# Fitting a minibinder to the anti-sigma F factor antagonist

A serine stands at the start of a helix in the bacterial anti-sigma F factor antagonist, with an aspartate just before it and nonpolar side chains nearby. This surface is the target of a 63-residue minibinder. All structures and binding effects described here are computed, not measured.

Target: MLHYEIQGDSLIIYIKDELDHHAVTYLRETSDRLIEAGNVKNIVFDFKDVSFMDSSGIGLIMGRYKKVMFIGGKAAVTNVGNAVDRIFKISGLYKIIEKYDTIQEALYENRI

Starting binder: SIKELIEEAEEVVNGGSSSEIIHRVFDKVLRFLLKKEDNDDDDDEEDLIKLHQFLFQILLQLP

Backbone model:
């Protein structure tokens, strides 16, 4: 079950190892609604419980990056383990999204 | 083989492919690169990494 919370104007999304099409669709639609309603400007992804990622997950991250960038916000990834870190390096994700060790670091850097 | 994968990626990069084909080829290349132990100085591997990152840029521009 995918889980999220809001802190200030930041949406925190807790990613799980298995991210099927249903979960991707749900997260996209939910974050779209929150951003469009003006509730959320920034997005932080937490990968603490994730050991693998495919293009569906990468696509979700990229799509959310594009959505918040359009309104002047930022996207970040946190708690990235070694396996997922390698996936993000090889895919080129770090060229557009910053990695932080913790959610609180990401919230501080993204919110200034 | 790596050369066949390079040709497949080049075909997608050169245009005309659907979003689904681009995603499929991106995943295929990613899985291949993840299976290799840390890169060495293989020219083919370097070419494939560059193509993969170009595929990433294409995916970034899709709606």
């Amino acid at each position: 079950m995918l889980h999220y919370e809001i802190q200030g104007d930041s949406l925190i999304i807790y990613i799980k190892d298995e991210l099927d099409h249903h979960a991707v669709t749900y997260l996209r639609e939910t974050s779209d609604r929150l951003i469009e309603a003006g509730n959320v400007k920034n997005i932080v992804f937490d990968f603490k419980d994730v050991s693998f990622m495919d293009s569906s997950g990468i696509g979700l991250i990229m799509g959310r990056y594009k959505k918040v960038m359009f309104i002047g916000g930022k996207a970040a990834v946190t708690n990235v383990g070694n396996a997922v870190d390698r996936i993000f390096k090889i895919s080129g994700l770090y060229k557009i999204i910053e990695k932080y060790d913790t959610i609180q670091e990401a919230l501080y850097e993204n919110r200034i | 083989s790596i050369k066949e994968l390079i040709e497949e990626a080049e075909e997608v990069v050169n245009g005309g492919s659907s979003s689904e084909i681009i995603h499929r080829v991106f995943d295929k290349v990613l899985r291949f690169l993840l299976k290799k132990e840390d890169n060495d100085d293989d020219d083919d591997e370097e070419d494939l990494i560059k193509l993969h990152q170009f595929l990433f840029q294409i995916l970034l521009q899709l709606p």

Initially, binder helix 2 places F26 and D27 at that serine, target S55, and L30, L33 and L34 along target I87 and I90. From helix 3, binder F56, L59 and L60 gather around target M62. Each trial mutates the incumbent, the best design so far.

## 1. F56->L

The F56->L mutant should bind the target more avidly than the starting design, and it becomes the incumbent. The helix 3 phenylalanine spans target I58, M62, S91, G92, L93 and I96, whereas leucine touches only S91. Binder H23 and H52 gain hydrogen bonds to target S55 and S91, respectively, so the smaller side chain may let its neighbors settle differently.

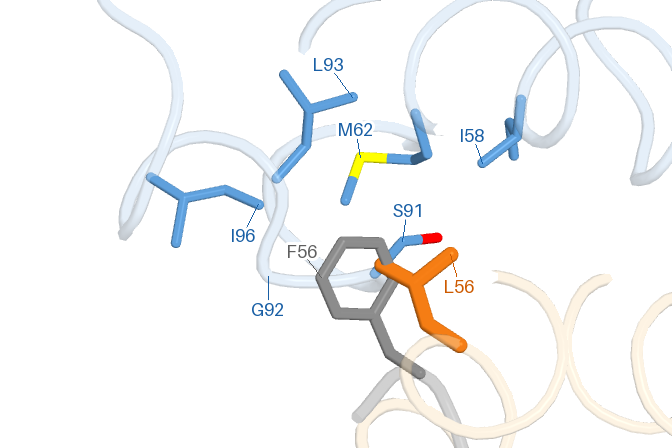
F56->L near target I58, M62 and S91, with the old side chain gray, the new one orange and target residues blue. These views use one predicted model apiece and draw its polar contacts as dashes; the discussion ignores those that don't recur across predictions.

## 2. E37->D

After E37->D, the predicted affinity is about the same, and the incumbent stays. Neither acid makes a lasting target contact from this spot in helix 2, which may explain why shortening it matters little.

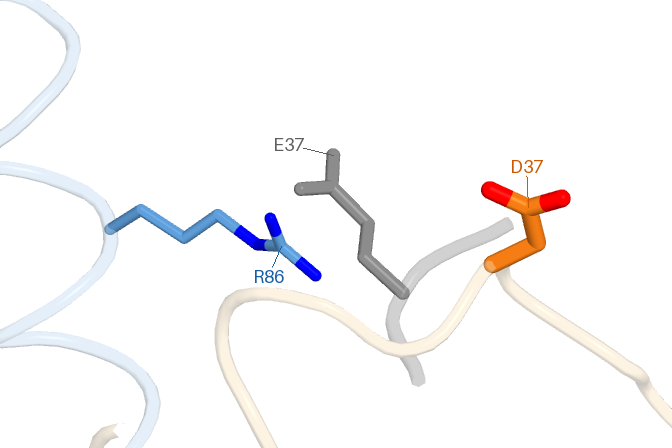
E37->D with target R86.

## 3. L30->P

With L30->P, the binder is expected to bind far more weakly, and the mutation is dropped. Leucine rests against target I87, but the mutant has no reliably modelled position on the target. Proline lacks the amide hydrogen that a helix uses for backbone hydrogen bonding, so it probably disrupts helix 2.

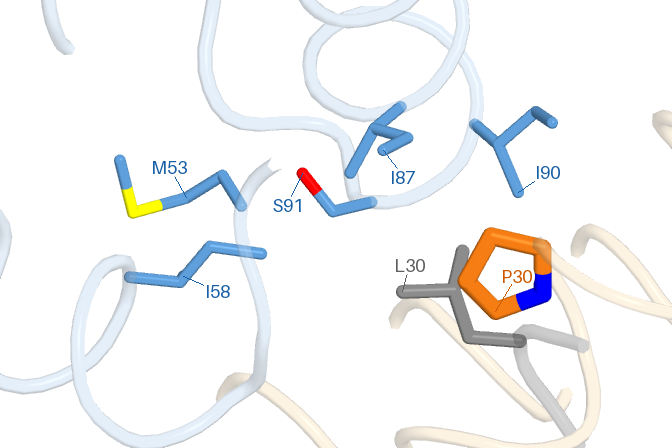
L30->P with target M53, I58, I87, I90 and S91.

## 4. L59->M

The L59->M mutant should bind far more avidly, and it takes over as incumbent. Leucine only grazes target S55, while methionine reaches from helix 3 to I58, M62, S91 and L93. The binder shifts, bringing its L55 onto target I90 and S91, although H52 loses its hold on S91. The flexible, unbranched chain plausibly fills the nonpolar patch that F56 once covered.

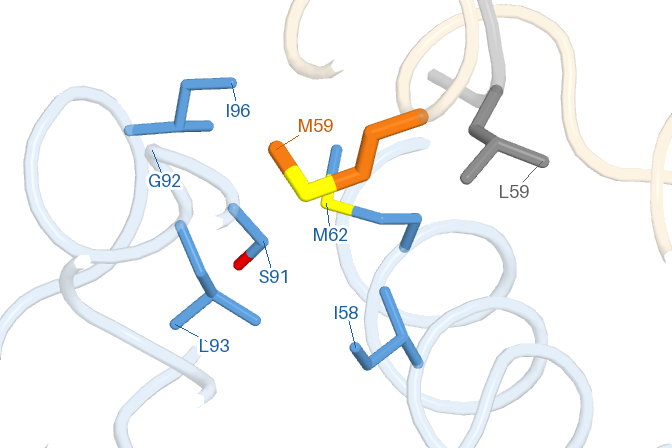
L59->M, with the old binder overlaid on the new pose, near target I58, M62, S91 and L93.

## 5. Q61->M

After Q61->M, the computed affinity is essentially unchanged, so glutamine stays. It has no persistent target partner at the end of helix 3, and methionine merely brushes target K66.

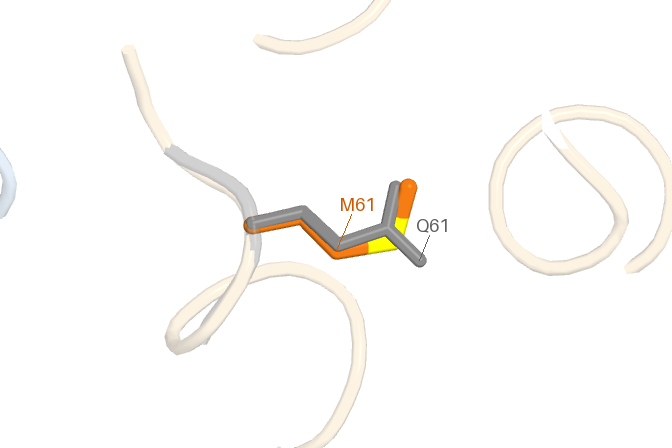
Q61->M, with no target residue close enough to be drawn.

## 6. D40->P

With D40->P, the binder is predicted to bind more strongly, and the mutation is carried forward. Neither residue holds a target contact, so the interface offers no direct explanation. Proline might stiffen the loop between helices 2 and 3, or ease the crowding of negative charge there.

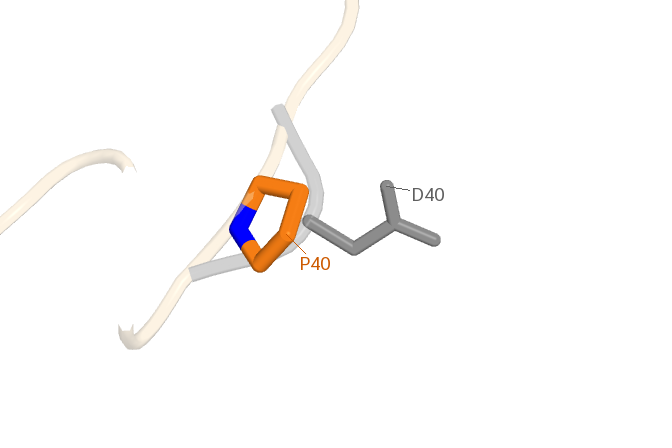
D40->P, with no target residue within drawing range.

## 7. L34->M, D38->Y, L60->Y and L62->M

This mutant should bind far less avidly, and the incumbent stands. In helix 2, M34 keeps target I87 but exchanges R86 and I90 for F52, M53 and A83. Y38 leans on target R86 without aspartate's charge, and binder E37 loses its salt bridge to that arginine too. Near the binder's C-terminus, Y60 adds packing on target M62 and I96, and binder M62 adds a backbone hydrogen bond to target K66. The lost ion pairs may outweigh these gains, but no single mutation can be blamed.

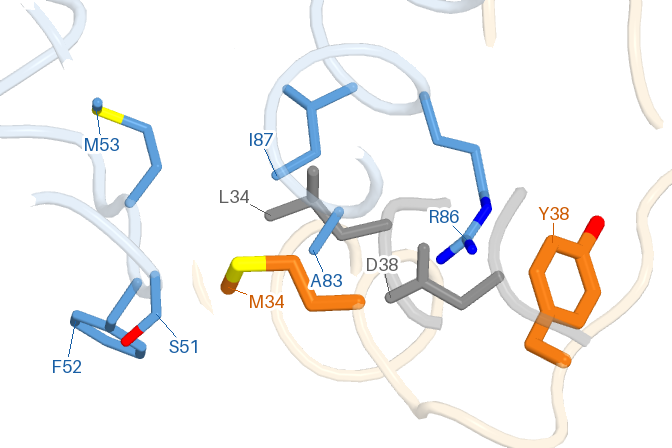
L34->M and D38->Y, with the old binder overlaid on the new pose, near target F52, M53, A83, R86 and I87.

## 8. F26->W

After F26->W, the predicted affinity is much lower, and phenylalanine is retained. Tryptophan keeps the contacts with target S55 and I58 and extends to S91. However, the binder moves, losing the hydrogen bond from H23 to target S55 and the salt bridge from E37 to target R86. With these particular neighbors, the larger ring seems to unseat helix 2.

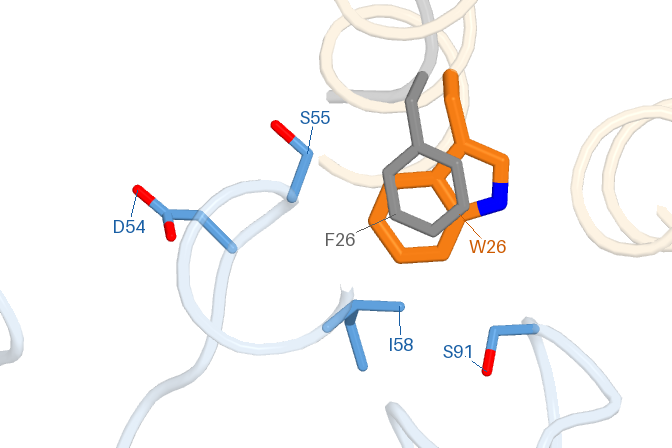
F26->W with target D54, S55, I58 and S91.

## 9. L56->F

With phenylalanine restored by L56->F, the binder is expected to bind about as strongly, and the incumbent is unchanged. Leucine touches target G92, and the ring adds K95. It does not return to the patch now held by binder M59, which may be why size matters less here than in trial 1.

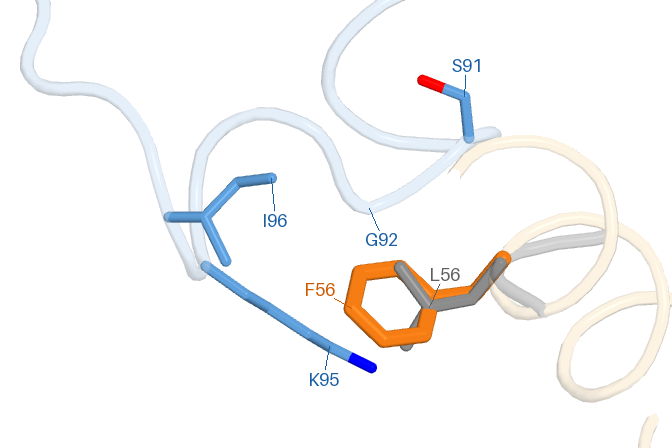
L56->F with target S91, G92, K95 and I96.

## 10. H23->S, D38->E, H52->L and L56->Q

This mutant should bind far less avidly and is set aside. In helix 2, S23 loses histidine's hydrogen bond to target S55, while E38 preserves the salt bridge to target R86. In helix 3, L52 settles on target I90 and S91, and Q56 hydrogen-bonds to S91 and G92. The pose changes, and binder L34 and L55 both leave target I90. New polar bonds may be poor compensation for that packing, though the individual effects cannot be separated.

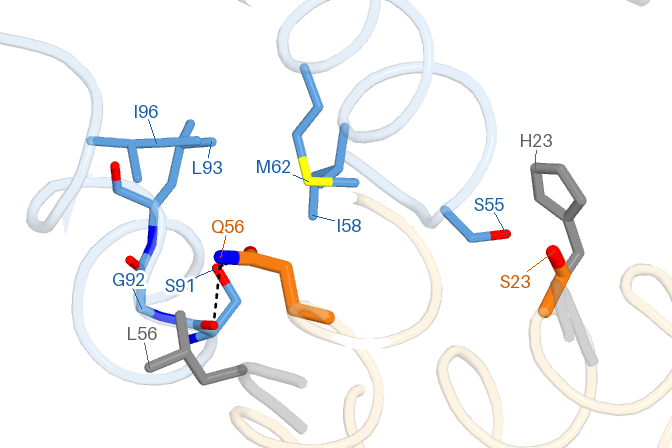
L56->Q and H23->S near target S55, M62, S91 and G92.

## 11. Q61->M

After Q61->M, now alongside P40, the modelled affinity is again about the same, and the mutation is not kept. Methionine skims target K66 where glutamine has no stable contact, suggesting a peripheral position.

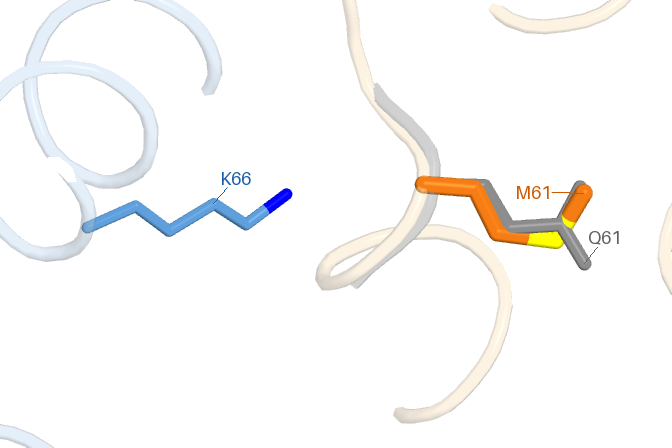
Q61->M with target K66.

## 12. D27->N

With D27->N, the binder is predicted to bind far more weakly, so aspartate remains. The amide removes a like-charge pairing with target D54 and still hydrogen-bonds to the side chain and backbone of S55. Yet it no longer packs against that serine, and the binder shifts, losing contacts with target R86 and I90. A carboxylate may anchor better at the start of a target helix, where exposed backbone amides favor negative charge.

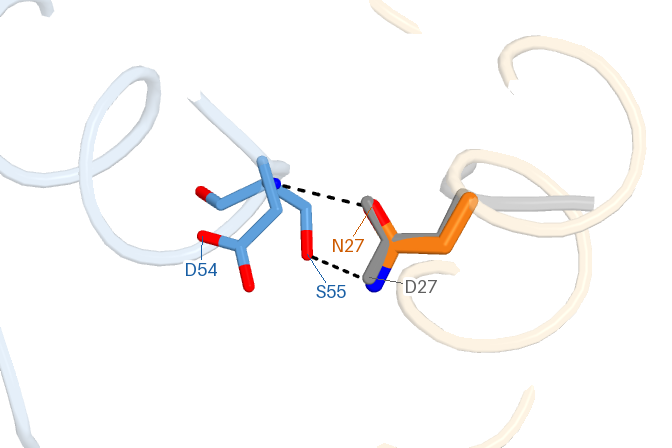
D27->N with target D54 and S55.

## 13. F26->V

The F26->V mutant should bind less avidly and is discarded. Valine still touches target S55 but falls short of I58, and binder L55 loses target I90. Together with trial 8, this suggests that phenylalanine's size suits the incumbent's present arrangement.

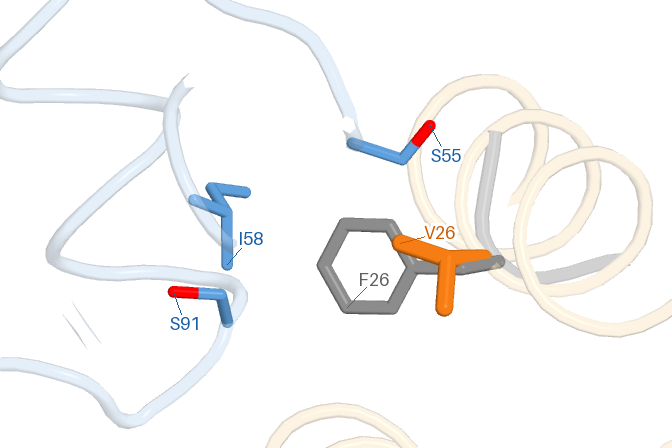
F26->V with target S55, I58 and S91.

## 14. L33->K, E37->D, L55->F and M59->K

After these mutations, the predicted affinity is lower, and the incumbent holds. K33 still meets target I90, D37 keeps the salt bridge to target R86, and F55 retains target I90 and S91. K59 stays on target M62 but gives up I58 and L93, hydrogen-bonding instead to the backbone of S91 and G92. A charge in this nonpolar patch is a plausible cost, although it is not tested alone.

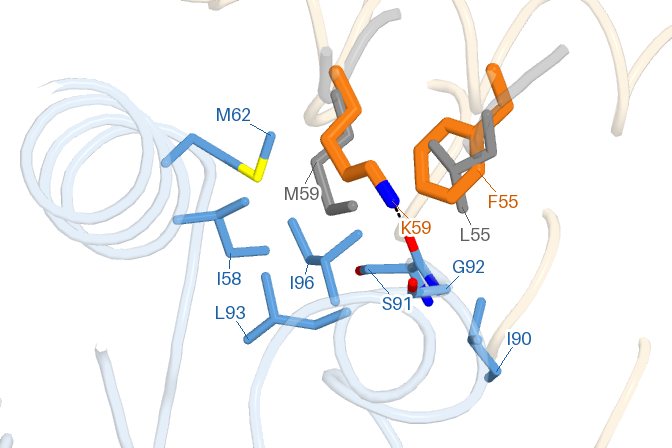
M59->K and L55->F near target I58, M62, I90, S91 and L93.

## 15. F26->W, L55->I, L56->F and P63->D

With these mutations, the binder is expected to bind more strongly, and it becomes the incumbent. W26 adds target D54 and S91 to the existing contacts with S55 and I58. I55 keeps target I90 and S91, and F56 extends from target G92 to S91 and K95. Terminal D63 forms a backbone hydrogen bond to target R28, which proline only grazes.

Alone, F26->W is strongly unfavorable in the predictions and L56->F is neutral. Here the contacts from binder H23 and E37 that were lost in trial 8 survive. The accompanying mutations may make room for tryptophan, but the gain belongs to the set.

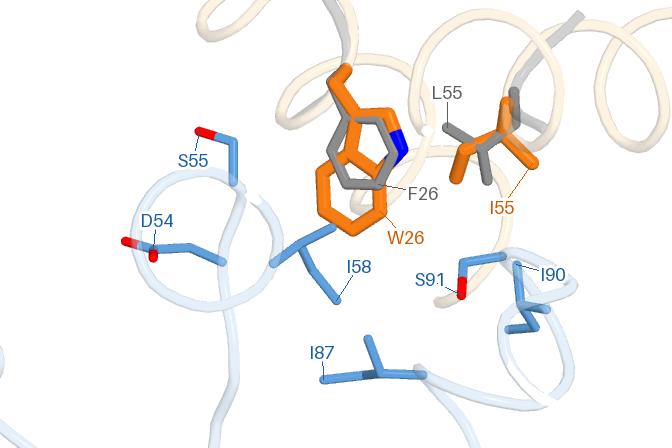
F26->W and L55->I with target D54, S55, I58, I87, I90 and S91.

## 16. L34->Q

The L34->Q mutant should bind about as avidly as the incumbent, which is retained. Glutamine exchanges leucine's packing on target I87 and I90 for contact with R86, including a backbone hydrogen bond. Binder L30 picks up target I90, perhaps offsetting the loss.

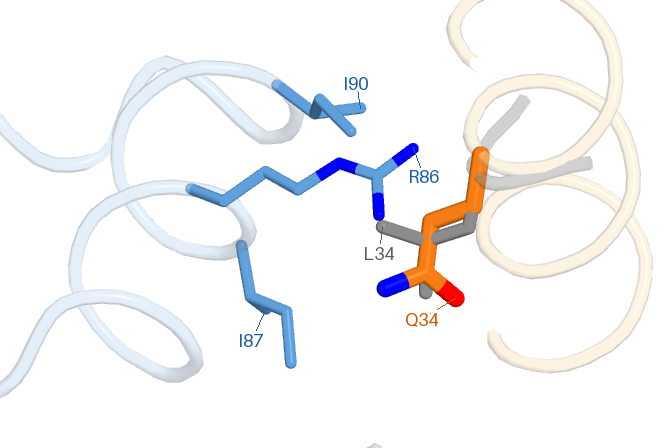
L34->Q with target R86, I87 and I90.

## The final design

The best design comes from trial 15 and is predicted to bind far more strongly than the start, with a confidently modelled interface. It carries F26->W, D40->P, L55->I, L59->M and P63->D, with position 56 back at phenylalanine.

Final binder: SIKELIEEAEEVVNGGSSSEIIHRVWDKVLRFLLKKEDNPDDDDEEDLIKLHQFIFQIMLQLD

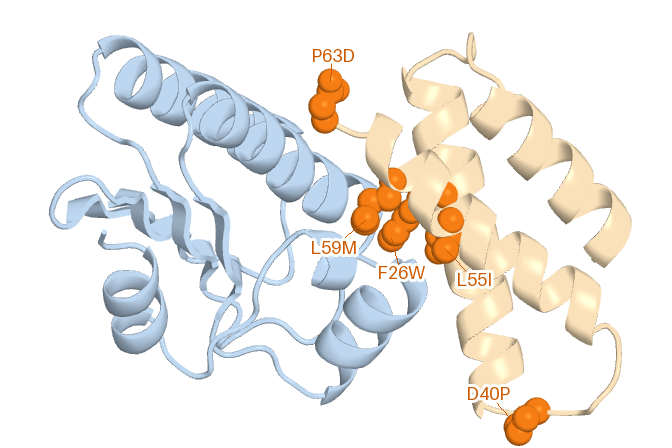
The final complex, with the target pale blue, the binder pale orange and side chains that differ from the start as orange spheres.

## What the target asks of a binder

The predictions favor methionine at binder position 59, lying across target I58, M62 and L93. At target S55 they favor aspartate at binder position 27, despite nearby target D54, with binder H23 supplying further hydrogen bonding. Binder position 26 suits an aromatic ring against target I58: phenylalanine, or tryptophan in the company it has in trial 15.

The favored designs also cover target I87 and I90 with aliphatic side chains at binder positions 30, 33, 34 and 55, although 34 tolerates glutamine. Acids at binder positions 37 and 38 pair with target R86. Once binder M59 is present, position 56 accepts leucine or phenylalanine, and proline is favored at loop position 40.

The predictions argue against proline at binder position 30, asparagine at 27 and valine at 26. Less certainly, since these come only in combinations, they discourage lysine at 59 and losing the salt bridges to target R86. Added contacts do not ensure a predicted gain when a mutation dislodges the binder elsewhere.